# Nanobody variants against a Zavarzinia HIRAN domain-containing protein

An arginine on a β-strand, with a glutamate two positions earlier, marks the binding site on this HIRAN domain-containing protein from Zavarzinia. Beside these charged residues lie two prolines, a helix and a hydrophobic stretch. The binder is a nanobody (VHH), numbered sequentially along its chain. All structures and outcomes here are computed, and none is measured.

Target sequence: MRNVDGSSRQQILTRCRAGDPVELRPEPTNPHDSNAVAVYVSGRQVGYVSRQKAPRILRDIECSRIIFVSVYKVSGGTKEKPSRGIVLYVAVRA

Starting nanobody: QVQLVETGGGLVQAGGSLRLSCAASGSKFYAYAFGWFRQAPGKEREFVATIGWTGINTYYADSVKGRFTISRDNGKNMVYLQMHSLKPEDTAIYYCAASDTPGFKSPSDYDYWGQGTQVTVSS

In silico complex, binder last:
């Protein structure tokens, strides 16, 4: 998925670093998934929470259980795996 | 659509504290980011603070850092502005604002606004 401003998510991921602040934005009007949760790093969308994890993350947001979110690591960008991915650290109140 | 109503304004002496509340009604409170803005007579509406969807990402105008705290409770559909160490220059109408897209420091980033609550800080 690409950002509305024309930036590609792959290009934004090159600037992401472990520890960078993350914003999780619910998209209940998303036509493909009403559980969709968009991931922003430094104000720019880098992707979505996986479909598998999105329902639980969304409920955690709805119930104010999220206490910390950050970039854990950025993967890929090598000759063997040129496409970059992002892994998040999410701390949730029990 | 969301409707916003601010409360908690009033008259307070310099050095005092107030807590503003913004009650949001309508569906999907959790899908909005929120901000507080203020407007003194004869001046433009200025940014005070903003808070993201999870409640963990907050930003403040330099003039209020360390004195004001924005927070949200997604279970109660409430946004708060806790104000400490108030100064006469904090006197203004305070507005709660909401956006369902990423917004930041500009009033034009926000689509929904409350009616405002007056804060008056006397010396």
């Amino acid at each position: 998925m690409r950002n509305v401003d024309g930036s590609s998510r792959q290009q934004i991921l090159t600037r992401c670093r472990a520890g960078d602040p993350v914003e999780l934005r619910p998209e209940p009007t998303n036509p493909h998934d009403s559980n969709a949760v968009a991931v922003y790093v430094s104000g720019r969308q880098v992707g979505y929470v996986s479909r598998q994890k999105a329902p639980r993350i969304l409920r955690d947001i709805e119930c104010s259980r999220i206490i910390f979110v950050s970039v854990y690591k950025v993967s890929g960008g090598t000759k063997e795996k040129p496409s970059r991915g992002i892994v998040l650290y999410v701390a949730v109140r029990a | 659509q969301v409707q916003l109503v601010e409360t908690g304004g009033g008259l307070v002496q310099a050095g005092g504290s107030l807590r503003l509340s913004c009650a949001a009604s309508g569906s999907k409170f959790y899908a909005y980011a929120f901000g507080w803005f203020r407007q003194a007579p004869g001046k433009e509406r200025e940014f005070v603070a903003t808070i993201g969807w999870t409640g963990i990402n907050t930003y403040y105008a330099d003039s209020v850092k360390g004195r004001f705290t924005i927070s949200r409770d997604n279970g109660k559909n409430m946004v708060y502005l806790q104000m400490h160490s108030l100064k006469p220059e904090d006197t203004a109408i305070y507005y709660c604002a909401a956006s369902d897209t990423p917004g930041f420091k500009s009033p034009s980033d926000y689509d929904y606004w409350g009616q405002g609550t007056q804060v008056t800080v006397s010396s």

In the starting model, the binder's CDR1 residues K28 and A31 rest on target P28, while Y30 lies against target P26, L58 and E62. In CDR2, W53 covers target E23, R25 and P26, and T54 and I56 meet the hydrophobic surface around target I66. CDR3 reaches target R25 and Y40. Framework N74 hydrogen-bonds to target I61 and S64.

Each variant is made from the current lead, initially the starting nanobody, and compared with it.

## K28L/Y30H/N57L

K28L/Y30H/N57L scores far below the starting design. No reliable pose emerges, so only the old contacts are known: K28 on target P28, Y30 between target P26 and the helix, and N57 on target E23. Leucine at 57 offers that glutamate no polar partner, a possible cost that cannot be separated from the CDR1 changes.

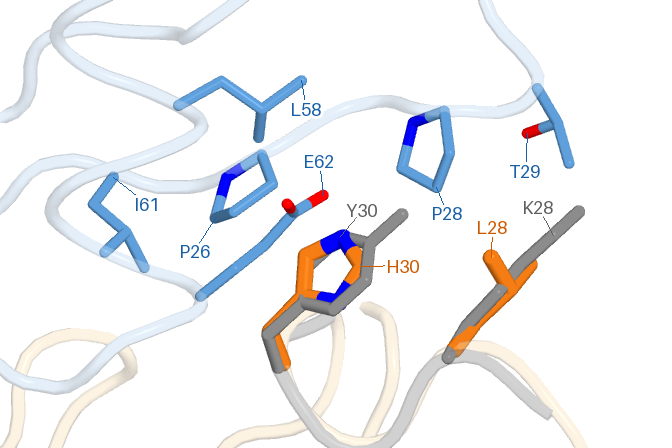
Y30H and K28L near target P26, P28, L58 and E62, with old side chains gray, new ones orange and target residues blue. Dashes in these pictures mark polar contacts in a single prediction; the text goes by what most predictions agree on, which may be fewer bonds.

## G52L/W53P

The CDR2 pair G52L/W53P brings a large predicted loss, and the complex cannot be modelled with confidence. In the lead, G52 only grazes target E23, while W53 packs along the strand and hydrogen-bonds to E23 through its backbone. Proline lacks a backbone NH and restricts loop shape, which may be the problem, though leucine could also contribute.

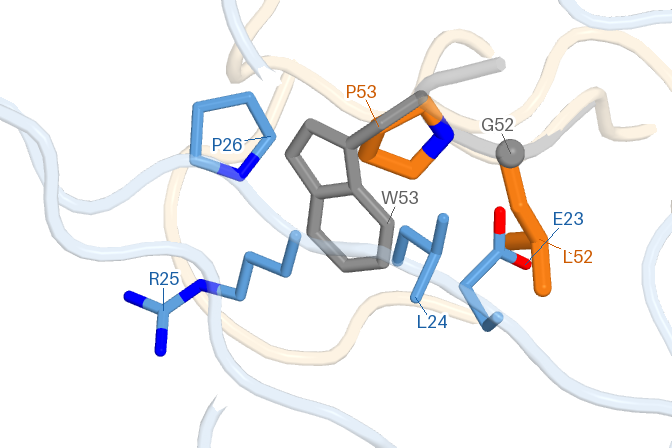
W53P and G52L overlaid on the earlier pose, beside target E23, R25 and P26.

## G52F/S99G/T101K

G52F/S99G/T101K scores level with the lead and is not kept. F52 fills space against target E23, W53 adds contact with target L24, and N57 gains hydrogen bonds to E23 and the backbone of target V22. In CDR3, neither G99 nor K101 holds a steady contact, and P102 loses its packing on target R25. The gains and losses may cancel.

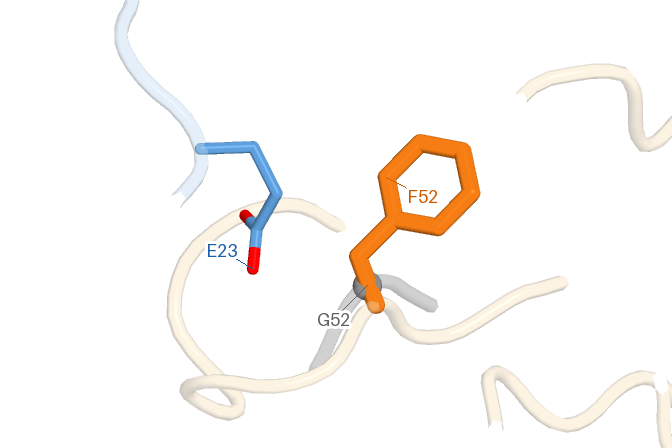
G52F beside target E23.

## Y30E/G52E/T101L

In silico, Y30E/G52E/T101L underperforms badly, with no dependable pose. Y30 had packed on target E62 and G52 had sat near target E23, so both new carboxylates could face like charges. Repulsion is a plausible explanation, although the effect of replacing T101, at the edge of target R25, is unknown.

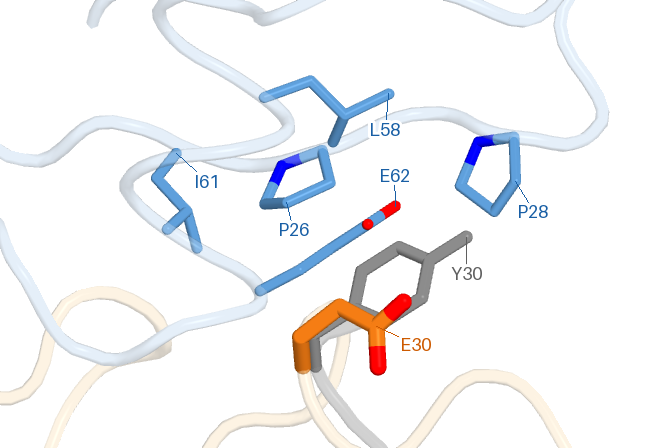
Y30E placed on the earlier pose, among target P26, L58, I61 and E62.

## G52M/W53Q/I56V

G52M/W53Q/I56V gives a predicted gain and becomes the current lead. M52 packs on target E23. Q53 keeps the contacts with target R25 and P26 but gives up tryptophan's packing and backbone bond at E23. V56 stays on target I66, I67 and F68 without reaching V69.

Nearby, N57 now hydrogen-bonds to the backbone of target V22, and binder Y59 to target E23, while D100 and P102 lose their hold on target R25. Moving bulk from position 53 to a flexible side chain at 52 may seat CDR2 better along the strand, but no change earns the credit alone.

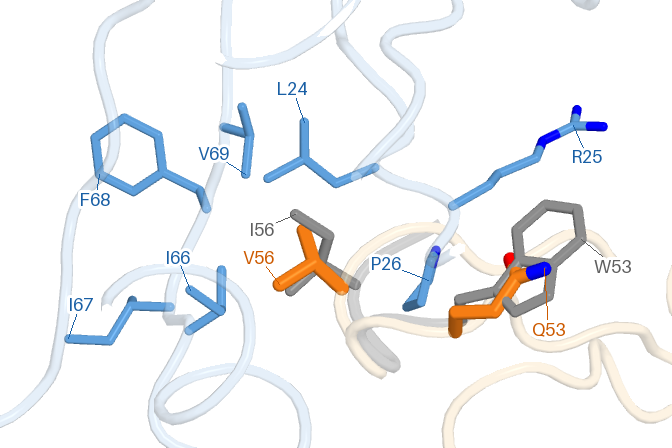
I56V and W53Q with target R25, P26 and I66 through V69.

## K28L/Y30K/T101I

A large predicted loss follows from K28L/Y30K/T101I, which has no trustworthy pose. The lead's K28 and Y30 both touch target P28, and Y30 also spans target P26, L58 and E62. Lysine at 30 could in principle pair with E62, but nothing here shows a benefit. T101I, near target R25, further obscures the cause.

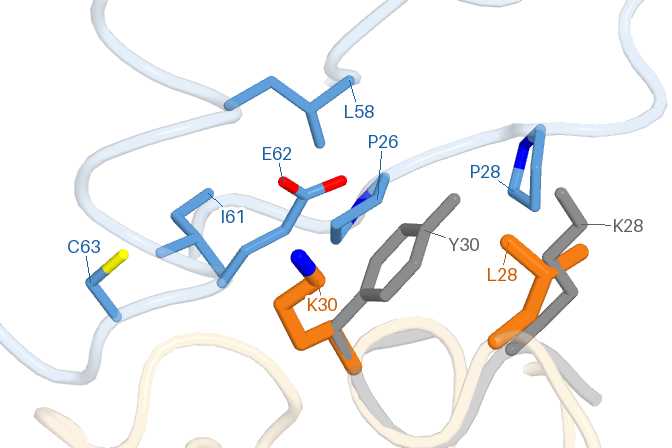
Y30K and K28L superimposed on the earlier pose, near target P26, P28, L58 and E62.

## Y30F/T54V/Y59F

Y30F/T54V/Y59F scores far below the lead, and its placement on the target is uncertain. Each change removes a hydroxyl while roughly preserving shape. Y59 had hydrogen-bonded to target E23, which phenylalanine cannot do. Y30 and T54 had made packing contacts, the latter with target L24, I61 and I66. At least one hydroxyl probably matters, perhaps for loop structure as well as contact.

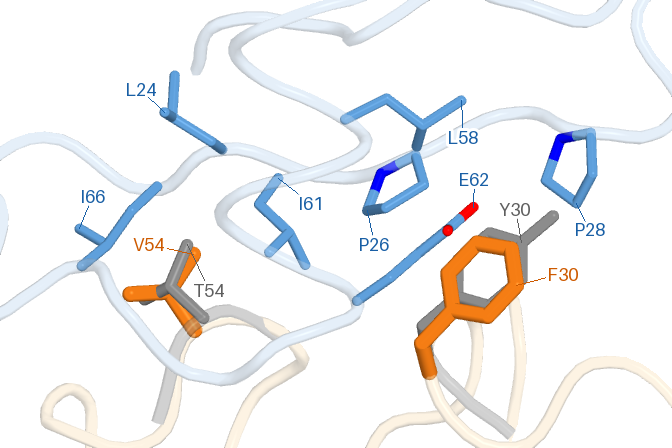
Y30F and T54V amid target L24, P26, L58, I61, E62 and I66.

## V56L/P102R

V56L/P102R makes no appreciable predicted difference, so the lead stands. Leucine covers the same target I66, I67 and F68 as valine. R102 replaces a glancing proline contact with a salt bridge to target E23 and packing on target Y40 and G43. Meanwhile T54 loses target I66 and N74 loses target E62, which may offset the new charge pair.

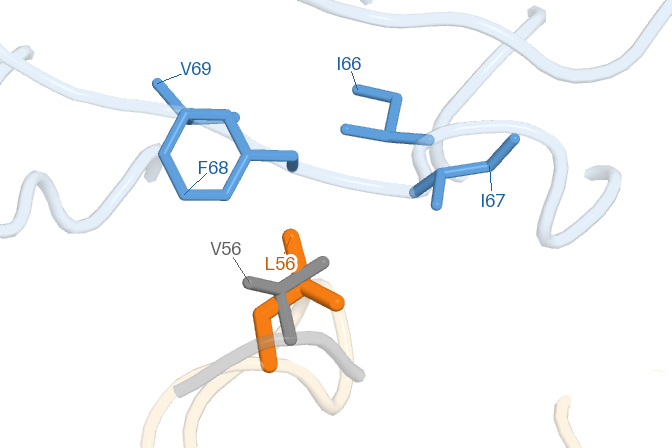
V56L against target I66, I67, F68 and V69.

## N57T/T101S

N57T/T101S underperforms the lead in silico. T57 still packs on target E23, but the hydrogen bond to the backbone of target V22 is gone. S101 brushes target R25 just as threonine did. The likelier cause is therefore position 57, where threonine's hydroxyl may not reach as far as asparagine's amide.

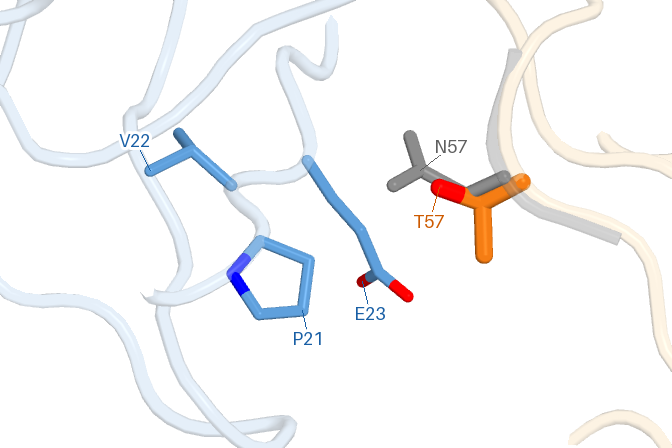
N57T next to target P21, V22 and E23.

## V56Y/N57I

With V56Y/N57I, the predicted loss is large. Y56 keeps the hydrophobic contacts, extends to target V69 and hydrogen-bonds to the backbone of target V22. I57 loses its own bond to V22 and sets a nonpolar side chain against target E23. Tyrosine's added contacts apparently cannot replace asparagine, or its bulk carries a separate cost.

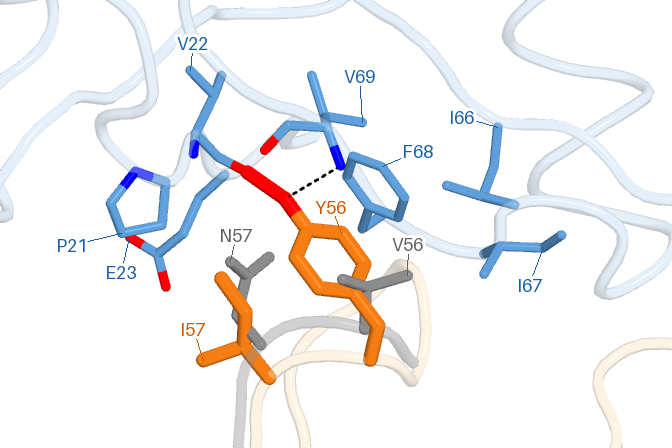
V56Y and N57I with target V22, E23 and I66 through V69.

## M52G/Q53W/F104Y

M52G/Q53W/F104Y, which restores two starting residues, scores below the lead. W53 returns to target E23 and D100 regains its backbone bond to target R25, but G52 hardly reaches E23. The hydrogen bonds from N57 and Y59 disappear, as does T54's contact with target L24. Position 104 has no steady contact in either form, so the result supports M52 and Q53 as a pair.

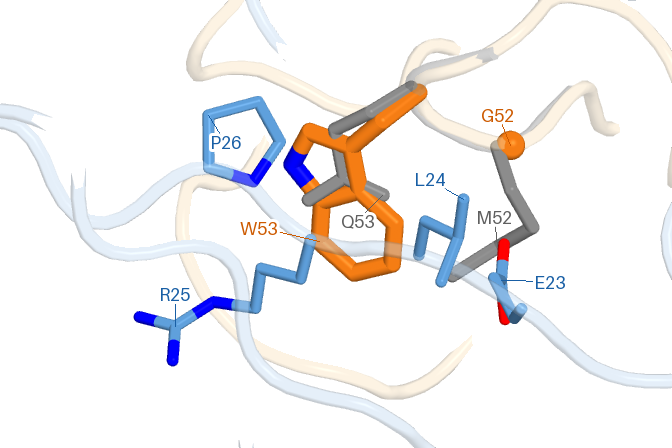
Q53W and M52G along target E23, L24, R25 and P26.

## Y30V/Y59N/P102Q

Y30V/Y59N/P102Q ties with the lead in silico and is not adopted. V30 keeps target P26 and E62 and picks up I61, while leaving P28 and L58. Neither N59 nor Q102 touches the target steadily, so the bond from Y59 to target E23 is lost. In this combination, neither that bond nor an aromatic ring at 30 appears essential.

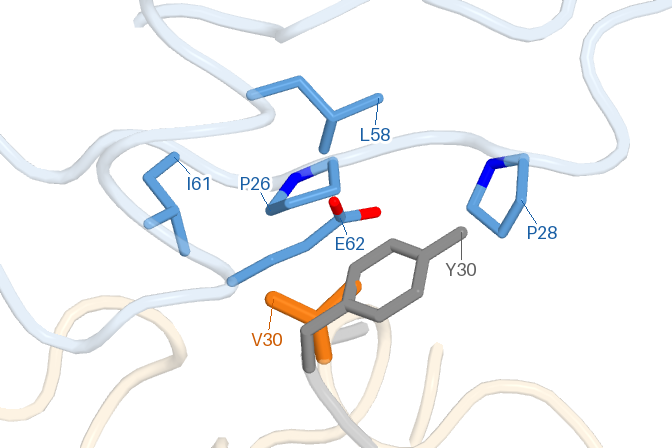
Y30V among target P26, P28, L58, I61 and E62.

## Y30R/M52P/V56I

Y30R/M52P/V56I falls far below the lead in silico and yields no credible pose. Isoleucine at 56 was already accommodated on the target's hydrophobic stretch in the starting design, making the other changes likelier causes. Arginine puts a charge where Y30 packed on target P26 and L58, and proline may distort CDR2 where M52 lay on target E23.

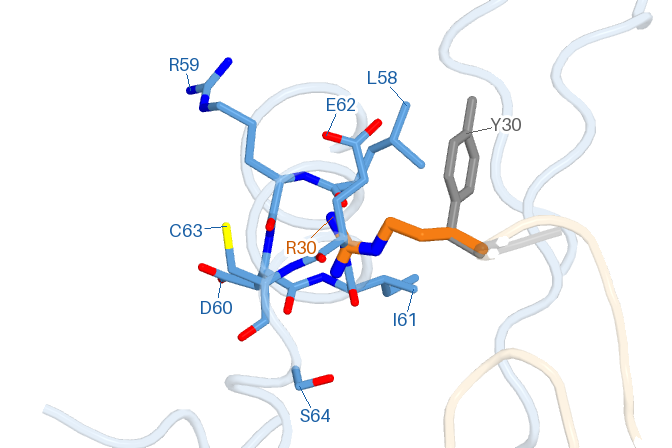
Y30R mapped onto the earlier pose, beside target L58 through S64.

## S99G/T101K

S99G/T101K outperforms the lead in silico and replaces it. Position 99 still has no steady target contact. K101 and P102 now hydrogen-bond to target R25 through their backbones, and M52 also packs on that arginine. Because the new bonds use the main chain, the gain probably reflects a reshaped CDR3, perhaps allowed by glycine's flexibility. The same pair gave no net gain alongside G52F in the starting design, suggesting that it depends on CDR2.

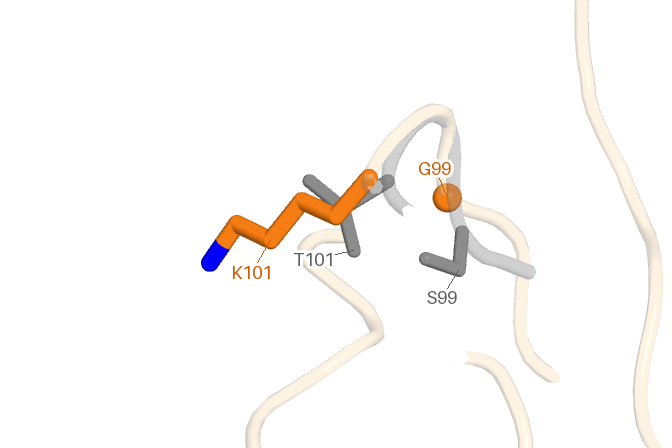
T101K and S99G, with no target residue close enough to be drawn.

## Y30I/V56T/N57S

Y30I/V56T/N57S produces a large predicted loss. I30 touches target P26, I61 and E62, as valine did. T56 keeps its contacts but brings a hydroxyl to the hydrophobic surface of target I66, I67 and F68. S57 loses the bond to target V22 and most contact with E23, and N74 loses its backbone bond to target S64. A weakened CDR2 is a reasonable, though unisolated, explanation.

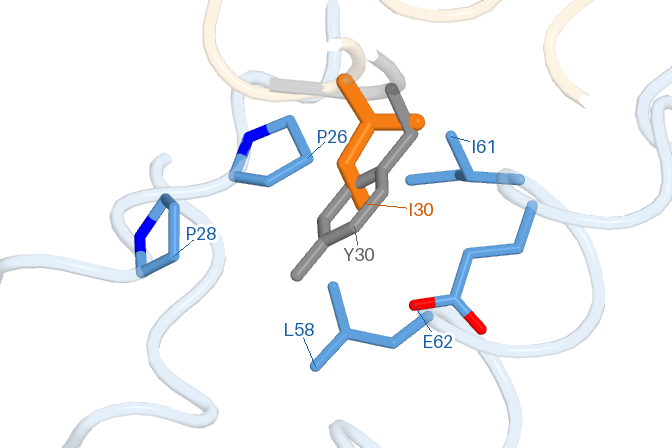
Y30I near target P26, L58, I61 and E62.

## V56G/P102A

V56G/P102A scores below the lead. Without a side chain, G56 leaves target I66 and F68 and only skims I67. A102 loses proline's backbone hydrogen bond to target R25, perhaps because the loop is less rigid. Either loss could account for the result.

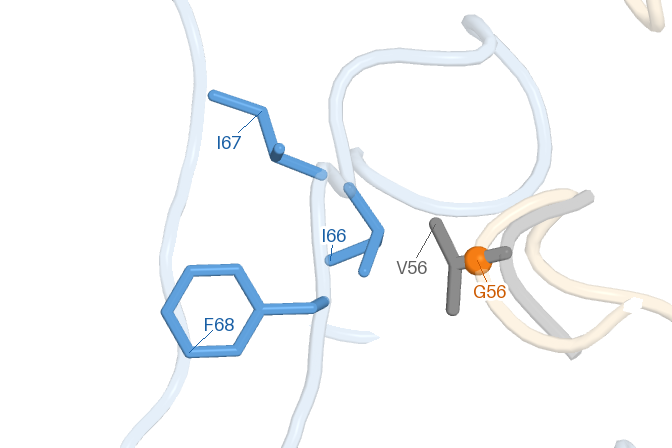
V56G beside target I66, I67 and F68.

## The resulting design

The best design carries G52M/W53Q/I56V/S99G/T101K. It scores far above the starting nanobody, and its interface is predicted with confidence.

Final sequence: QVQLVETGGGLVQAGGSLRLSCAASGSKFYAYAFGWFRQAPGKEREFVATIMQTGVNTYYADSVKGRFTISRDNGKNMVYLQMHSLKPEDTAIYYCAAGDKPGFKSPSDYDYWGQGTQVTVSS

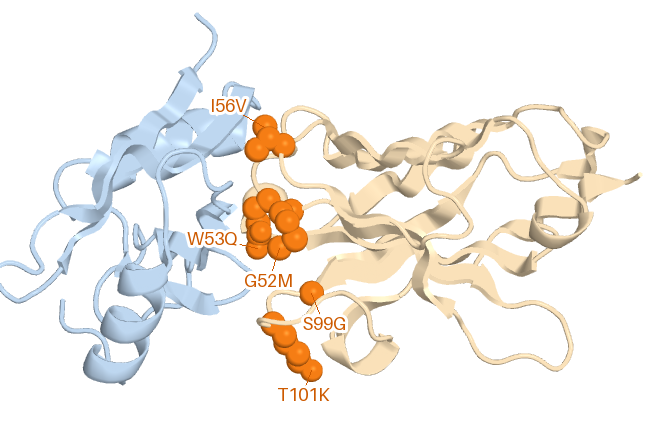
The final complex, with the target pale blue, the binder pale orange and side chains that differ from the start shown as orange spheres.

## What the predictions favor

Along the target strand from V22 to P26, the predictions favor flexible M52 paired with Q53, and asparagine at 57 to bond with the V22 backbone. Every variant replacing N57 scores lower, though each includes other changes. Target R25 is best met by CDR3 backbone hydrogen bonds, obtained with G99 and K101 ahead of P102. A salt bridge from position 102 to target E23 brings no net gain in the combination tried.

Target I66, I67 and F68 suit a medium aliphatic residue at binder position 56, such as valine or leucine. On the helix side, the favored design retains Y30, T54 and framework N74, with K28 and A31 on target P28. Valine at 30 is tolerated in one combination, and binder Y59's bond to target E23 appears dispensable there.

The changes to avoid, judging from combined variants, are charged residues at 30, glutamate at 52, proline at 52 or 53, glycine, threonine or tyrosine at 56, and removing the hydroxyls at 30, 54 and 59 together.